# Designing an antibody against the 2Fe-2S ferredoxin of Candidatus Kryptonia

The target was the 2Fe-2S ferredoxin from Candidatus Kryptonia, possibly one domain of it: MPVIDFAPLGVKIECEEGKTIFEVAKSNSIPIAESCNGDKICGHCRVQIIEGAENLSEPDFDEMKLMKEKNFSQDERLACAVKVYGDVRIKTSYW

The starting design was an antibody Fv, with heavy chain (H:) and light chain (L:) each numbered sequentially from its first residue: VH: EVQLVESGGGLVKPGGSLKLSCTASGFTISKYNMSWVRQTPEKRLEWVAFIEKFSGDTYYPDTVKGRFTISRDNAENTLYLQMSSLKSEDTAIYYCARSYYGVLGYWGLGTTLTVSS VL: DIQMTQSPSSLSASLGGRVTITCKASQDIVDWLAWYQHKPGKGPRLLIHYGDILQPGIPSRFSGSGSGRDYSFSISNLEPEDVATYYCLQFFSRWSFGAGTKLELK

Predicted starting complex, target first:
């Protein structure tokens, strides 16, 4: 089962494949889940992928367009849209 | 250290079939979207097949749809292109390529298919 | 299908010089465009992606620009190793390549 490492928090959460980072964070009371509410149009769902980007779903056109409009770096994703299929390490600016 | 090595090219008569292979090293093939792209004798590059990493869903342009099938063997870390009902227009160098966010970042050296009477 | 019109089909330039290649898309591709170098006997080599982002390990004398439908690629301070064919690729809707530009040195 995939493991999401919320690196700055020192927390590792095991999840089912195909869950979004937002869903897993919300289910485990990680701050991003509660502050974001999963709206795909908000920029504050932003997470930085430290390791394991290849274990994540690729963004569709709508995600890519929003990420470009909000000036995401190459290593950033929308937590409410990105699905997890293997181990990944992530951080945000507020952890 | 990412490597892609195509094989299986050759000479085939029109209407014939051929299966190409692409062996990957330095990465796990099932963790990346993979494509086949061909270069025609006129030096044009054309996409011909795509397989999505986790779902295994496949996509083709109309020019080859129904005749070409992309597949993979994750245990052997190998991508395949099964081609049938071959036409002279299918003569090309065939490359496998690793896709990331739509960008084809790593390519093999190619294998040549010639379709000729 | 998105058509990519690449110009010129060939060009010749001096060592140390500068060249510019253009690609025009049949519709807005929102910077989802890459540039490749291709030499005989090798696979294409990614130089630039998302219109203007240089691939790691590629010299800064390669650059890209443009938006919407109109994109440009430039090589400055030309070196002998730059002799190749160059292609643009849109990845907005599957893939379409430009016809290629063959670069030669005088």
């Amino acid at each position: 089962m995939p493991v999401i490492d919320f690196a700055p928090l020192g927390v590792k959460i095991e999840c089912e494949e195909g869950k979004t980072i937002f869903e897993v964070a919300k289910s485990n009371s990680i701050p991003i889940a509660e502050s974001c509410n999963g709206d795909k149009i908000c920029g504050h769902c932003r997470v930085q992928i430290i390791e394991g980007a290849e274990n994540l779903s690729e963004p569709d056109f709508d995600e890519m367009k929003l990420m470009k409009e909000k000036n995401f770096s190459q290593d950033e994703r929308l937590a409410c849209a990105v699905k997890v299929y293997g181990d990944v390490r992530i951080k945000t600016s507020y952890w | 250290e990412v490597q892609l090595v195509e094989s299986g090219g050759g000479l085939v008569k029109p209407g014939g079939s051929l299966k190409l292979s692409c062996t990957a090293s330095g990465f796990t093939i099932s963790k990346y979207n993979m494509s086949w792209v061909r270069q025609t004798p006129e030096k044009r590059l054309e996409w011909v097949a795509f397989i999505e990493k986790f779902s295994g869903d496949t996509y083709y342009p109309d020019t080859v749809k129904g005749r070409f099938t992309i597949s993979r063997d994750n245990a052997e870390n190998t991508l395949y292109l099964q081609m049938s009902s071959l036409k002279s227009e299918d003569t090309a160098i065939y490359y496998c390529a690793r896709s990331y966010y739509g960008v084809l970042g790593y390519w093999g050296l190619g294998t040549t298919l010639t379709v000729s009477s | 299908d998105i058509q990519m019109t690449q110009s010129p089909s060939s060009l010749s330039a001096s060592l140390g010089g500068r060249v510019t290649i253009t690609c025009k898309a049949s519709q807005d591709i929102v910077d989802w465009l890459a540039w490749y170098q291709h030499k005989p006997g090798k696979g294409p080599r990614l130089l630039i992606h998302y219109g203007d982002i240089l691939q790691p390990g590629i010299p800064s004398r390669f650059s890209g620009s443009g938006s919407g439908r109109d994109y440009s690629f430039s090589i400055s301070n030309l070196e002998p190793e730059d002799v190749a064919t160059y292609y643009c690729l849109q990845f907005f809707s599957r893939w379409s390549f430009g016809a290629g530009t063959k670069l030669e040195l005088k």

The structures here were modelled, and every effect on binding was a computed estimate from the interface, with no laboratory measurement behind it.

## Light-chain CDR1 and heavy-chain CDR3

The first mutant carried L:W32L, in CDR1 of the light chain. The edit was tolerated: predicted affinity was about the same, and the parent sequence stayed as it was. L:Trp32 had lain against the target's Phe61 and Met64. L:Leu32 kept Met64, gave up Phe61 and touched the target's Lys68 instead. Nearby, L:Phe91 picked up Met64 while H:Tyr101 let it go. Leucine is smaller than tryptophan but still greasy, which may be why the exchange came out even.

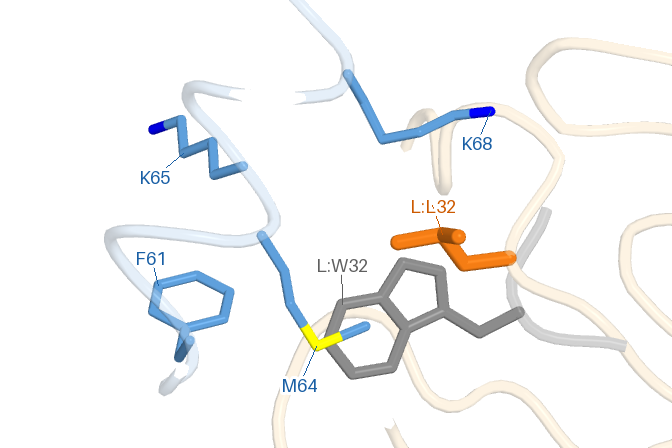
Close-up of L:W32L, with the old side chain in gray, the new one in orange and the target's Phe61, Met64, Lys65 and Lys68 in blue. The close-ups each come from a single predicted structure, whose polar contacts are dashed; a bond that most other predictions lack is treated as absent in the text.

The next mutant carried H:Y100E, in CDR3 of the heavy chain. It was predicted to bind better, and H:Glu100 was carried forward in the parent sequence. The contacts don't explain the gain. H:Tyr100 had made only marginal contact with the target's Ala53 and Glu58, and H:Glu100 kept no more than a light touch on Glu58, a residue of its own charge. Elsewhere the model even lost contacts: a hydrogen bond from H:Lys31 to the target's Asn55, and H:Tyr101's contact with Met64 and hydrogen bond to Arg77.

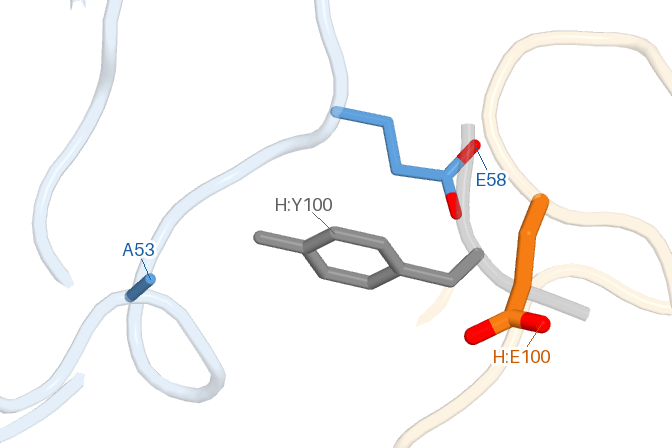
Close-up of H:Y100E with the target's Ala53 and Glu58.

Next came L:V30E, back in CDR1 of the light chain. The calculation strongly disfavored it, and the parent sequence was kept. L:Val30 had rested against the target's Lys68, and its backbone had hydrogen-bonded to that same lysine. With L:Glu30 the model gave no reliable placement, so no new contacts could be read. An acid near a lysine sounds attractive on paper, but here the charged side chain probably cost more in lost nonpolar contact than it could repay.

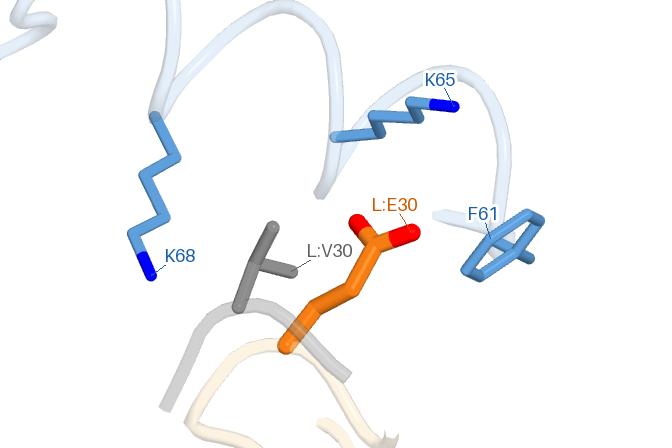
Close-up of L:V30E with the target's Phe61, Lys65 and Lys68.

## Heavy-chain CDR3 paired with the light chain

The next mutant combined H:Y101S, in CDR3 of the heavy chain, with L:F92L, in CDR3 of the light chain. Together they were predicted to weaken binding by a large margin, and neither was kept. H:Tyr101 had covered the target's Pro59, while its backbone hydrogen-bonded to Glu58. L:Phe92 had only grazed Phe61 and Lys65. The double mutant had no trustworthy pose. Both edits removed an aromatic ring, so lost contact surface is a reasonable suspicion, but the pair doesn't show which loss mattered more.

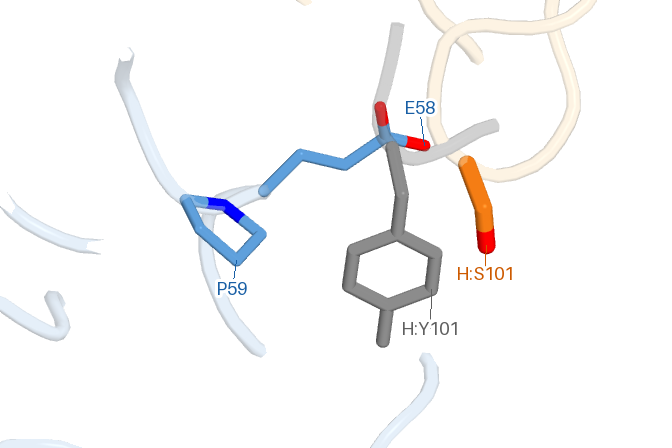
Close-up of H:Y101S with the target's Glu58 and Pro59.

Another pair followed: H:G102M, in heavy-chain CDR3, and L:W32F, at the light-chain position already tried as leucine. Predicted affinity increased by a large margin, and both edits entered the parent sequence. H:Gly102, with no side chain to offer, had barely met Glu58. H:Met102 reached the target's Asp60, Phe61 and Met64. L:Phe32 kept the contact with Met64 and exchanged Lys65 for Lys68. Around them, H:Phe54 gained Leu56, H:Tyr101 regained Met64, and L:Trp95 settled against Phe61. The long, nonpolar methionine probably helped by filling space beside Phe61 and Met64, though the two edits were never separated.

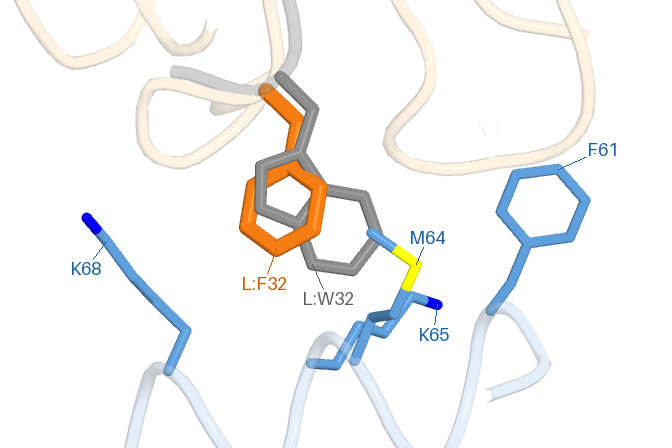
Close-up of L:W32F with the target's Phe61, Met64, Lys65 and Lys68.

Then came H:Y101F together with L:F92Y, which took a hydroxyl from one ring and added one to another. The pair was tolerated, with predicted binding about level, and the parent sequence was unchanged. The contacts were level too. Residue H:101 still covered Pro59 and Met64, with its backbone bonded to Glu58, and residue L:92 still lay against Lys65. The rings seem to have counted for more than the hydroxyls, although two small opposing effects could also have cancelled.

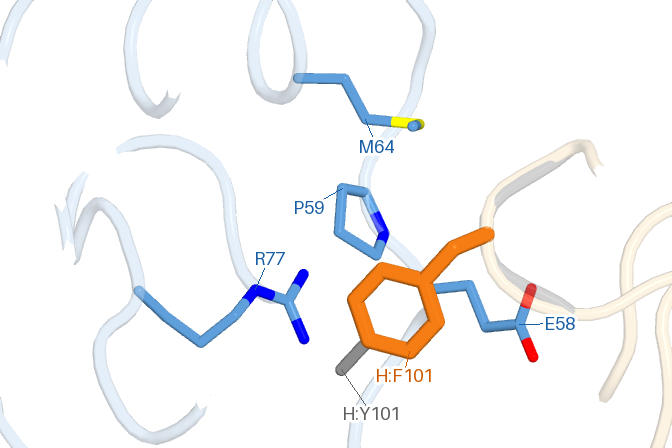
Close-up of H:Y101F with the target's Glu58, Pro59, Met64 and Arg77.

## Around Tyr85, Lys68 and Glu58

The next mutant carried H:S55L, in CDR2 of the heavy chain. It was predicted to bind far worse, and the parent sequence stood. The contacts give little help here. H:Ser55 had only brushed the target's Tyr85, and H:Leu55 did the same. Whatever the calculation penalized, it wasn't a visible change in what this residue touched.

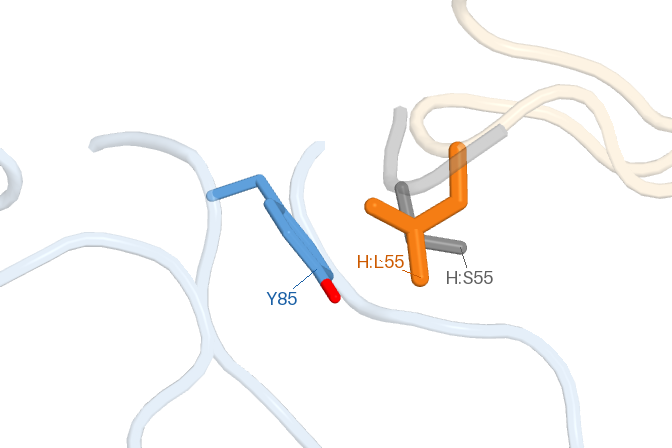
Close-up of H:S55L with the target's Tyr85.

L:D31Y came next, beside L:Val30 in light-chain CDR1. This edit was predicted to be severely damaging and was not carried forward. L:Asp31 had formed a salt bridge with the target's Lys68. Tyrosine has no negative charge with which to replace it, and the model found no dependable position for L:Tyr31. The lost charge pairing is the likeliest reason.

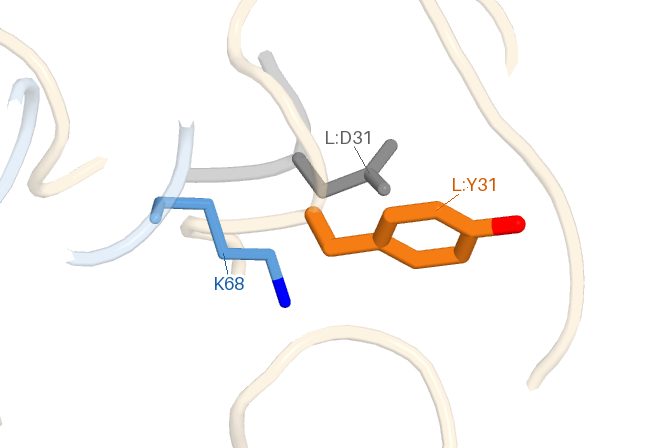
Close-up of L:D31Y with the target's Lys68.

The next mutant paired H:N33Y, in heavy-chain CDR1, with H:E100N, in heavy-chain CDR3. The calculation disfavored the pair heavily, and the parent sequence remained. H:Asn33 had hydrogen-bonded to the target's Glu58, which H:Glu100 touched only lightly. No pose of the double mutant could be relied on. Tyrosine is much bulkier than asparagine and may not have fitted beside Glu58, but with both residues changed at once, that remains a guess.

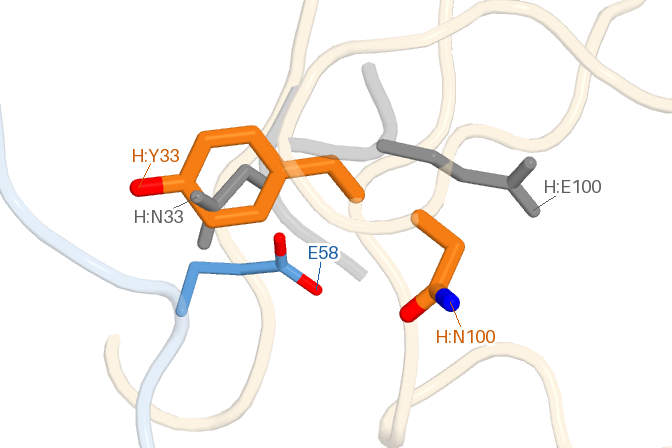
Close-up of H:N33Y and H:E100N with the target's Glu58.

## Between Glu58 and Arg77

The next mutant carried H:Y101R, at the CDR3 position already tried as serine and phenylalanine. It was predicted to strengthen binding, and H:Arg101 joined the parent sequence. The residue kept its backbone hydrogen bond to Glu58 and its contacts with Pro59 and Met64. Its side chain added a hydrogen bond to the backbone of the target's Gln74. Nearby, H:Lys53 gained a salt bridge with Glu58, while H:Asn33 kept contact with Glu58 but lost its hydrogen bond. One drawback was that the arginine sat close to Arg77, which has the same charge. A long, polar side chain that could add a hydrogen bond without giving up the older contacts probably outweighed that repulsion.

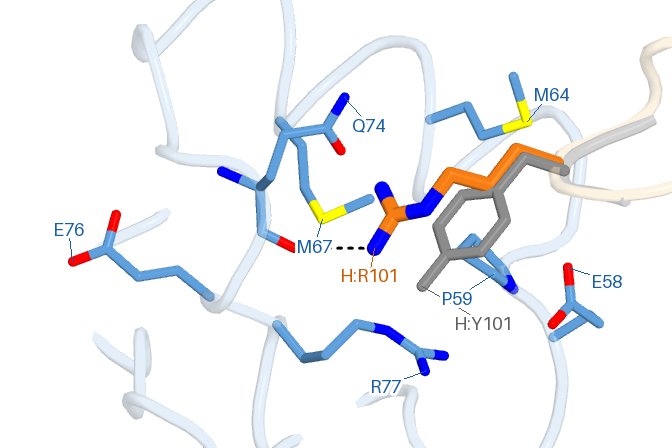
Close-up of H:Y101R with the target's Glu58, Pro59, Met64, Met67, Gln74, Glu76 and Arg77.

H:K53E followed, in heavy-chain CDR2. Predicted affinity decreased sharply, and the parent sequence kept its lysine. H:Lys53 had been busy: its side chain hydrogen-bonded to the backbone of Leu56, lay against Ser57 and Glu58, and formed the salt bridge with Glu58. The mutant gave no convincing pose. Turning a positive charge negative would replace attraction to Glu58 with repulsion, which is probably the heart of it.

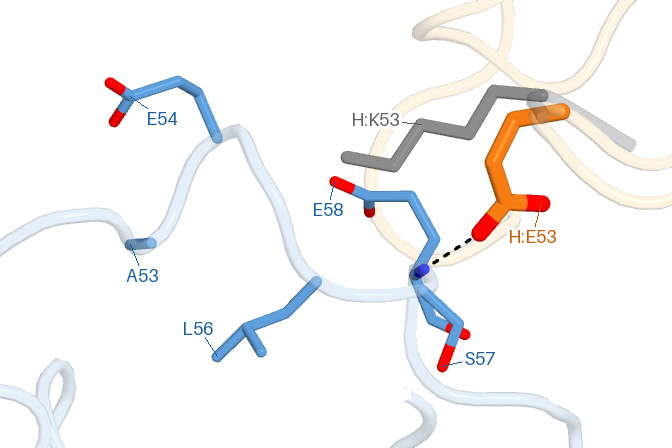
Close-up of H:K53E with the target's Ala53, Glu54, Leu56, Ser57 and Glu58.

## Heavy-chain CDR3 and the light chain near Phe61

The next mutant carried H:M102I. It was predicted to bind far worse, and H:Met102 stayed. The methionine had touched Asp60, Phe61 and Met64, whereas the isoleucine mutant had no pose firm enough to read. Both side chains are nonpolar, so greasiness alone was not enough. Isoleucine is shorter and branched, and may not have reached or fitted the same space.

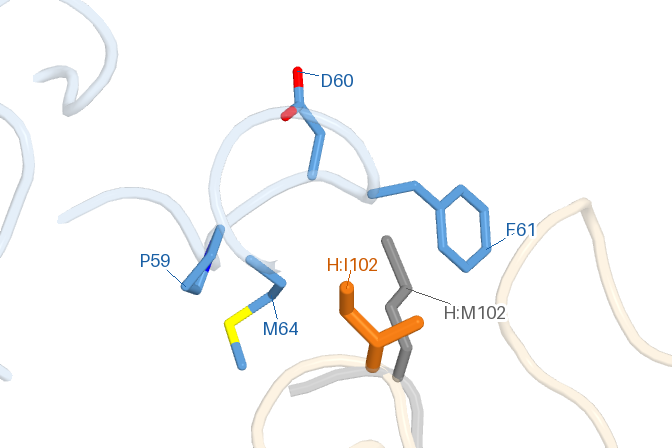
Close-up of H:M102I with the target's Pro59, Asp60, Phe61 and Met64.

H:E100K then reversed the charge at a position already tried as asparagine. The calculation was nearly indifferent, and the parent sequence was not replaced. Glutamate and lysine alike made only slight contact with Glu58. That light contact may be why the charge made so little difference.

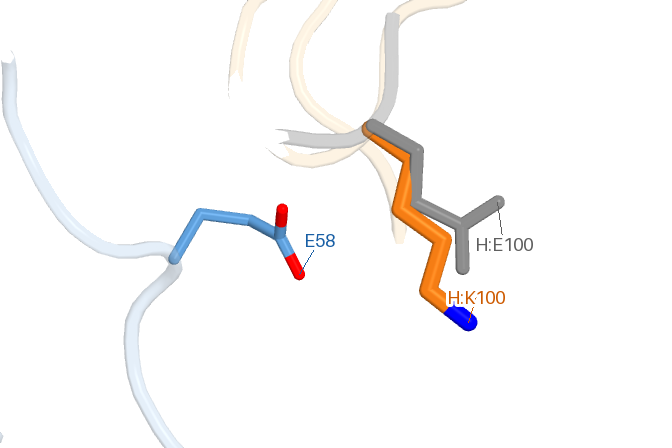
Close-up of H:E100K with the target's Glu58.

H:G105V came next, further along heavy-chain CDR3. This edit was tolerated, with no real change in predicted binding, and the parent sequence stayed put. Neither H:Gly105 nor H:Val105 held a steady contact with the target, which fits the flat result. H:Arg101 did lose its contact with Met64 in this model, at no clear cost.

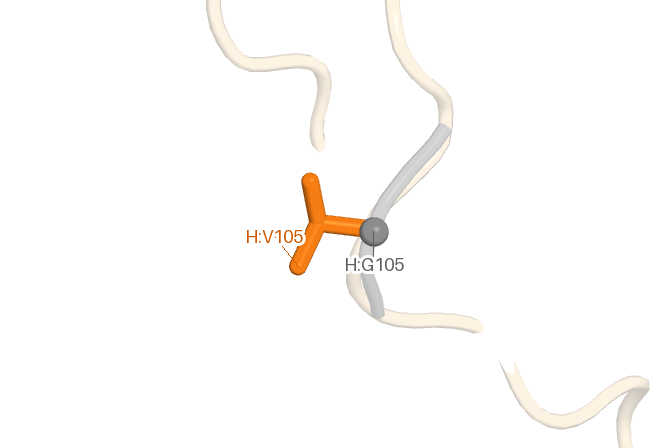
Close-up of H:G105V, with no target residue close enough to be drawn.

Another mutant joined L:V30E, tried before on its own, to L:W95Y in light-chain CDR3. Together they were predicted to weaken binding greatly, and the parent sequence held. This time L:Glu30 could be placed, and it formed a salt bridge with Lys65, but L:Val30's contact with Lys68 was gone. L:Tyr95 held no steady contact, where L:Trp95 had covered Phe61. Some contacts appeared elsewhere, among them L:Phe32 on Phe61, while H:Asn33, H:Phe54 and H:Arg101 each lost one. The new salt bridge apparently could not pay for the nonpolar contact given up, though the share owed to L:W95Y is unknown.

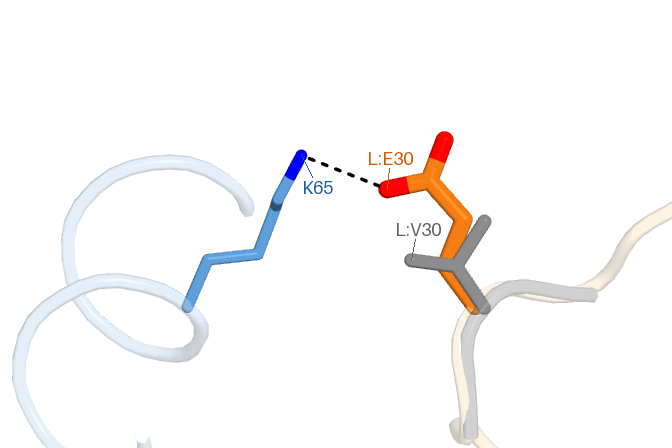
Close-up of L:V30E, the old binder laid onto the new pose, with the target's Lys65.

## The overall best design

The best design was the parent sequence with H:Arg101 in place, carrying H:Y100E, H:G102M, L:W32F and H:Y101R relative to the start. It was predicted to bind far better than the starting design: VH: EVQLVESGGGLVKPGGSLKLSCTASGFTISKYNMSWVRQTPEKRLEWVAFIEKFSGDTYYPDTVKGRFTISRDNAENTLYLQMSSLKSEDTAIYYCARSERMVLGYWGLGTTLTVSS VL: DIQMTQSPSSLSASLGGRVTITCKASQDIVDFLAWYQHKPGKGPRLLIHYGDILQPGIPSRFSGSGSGRDYSFSISNLEPEDVATYYCLQFFSRWSFGAGTKLELK

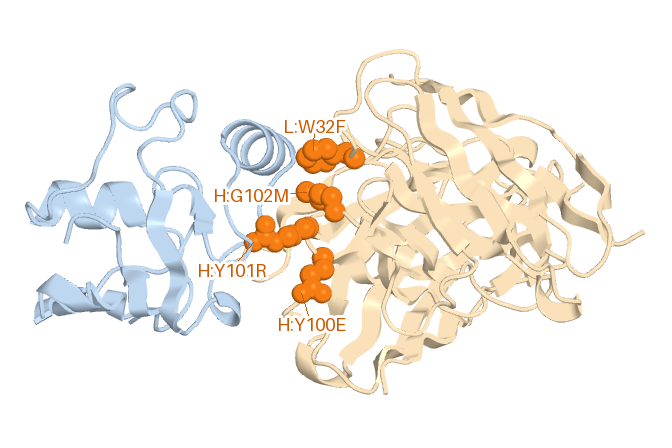
The whole final complex, target in pale blue and binder in pale orange, with the side chains that differ from the start as orange spheres.

## What this target wants from a binder

The predictions favored matching charges at the rim of the site and nonpolar bulk between them. Opposite Glu58 they favored a positive side chain at H:53, and opposite Lys68 a negative one at L:31. Losing either charge was heavily penalized.

Around Phe61 and Met64 they favored nonpolar side chains. H:102 wanted methionine rather than isoleucine, so shape mattered as well as greasiness. L:32 accepted leucine in place of tryptophan, and phenylalanine arrived in a strongly favored pair. L:30 was best left as valine: glutamate did badly both alone and in company, even when it found a lysine.

At H:101, a long side chain that covered Pro59 and also hydrogen-bonded did best. Phenylalanine passed and serine failed, each alongside a second edit. H:100 was forgiving about charge, although its gain on leaving tyrosine was never explained. H:Ser55 was best left alone, for reasons the contacts didn't show. Doubt also remains over larger or smaller side chains at H:33, L:92 and L:95, because those positions were only ever changed in pairs.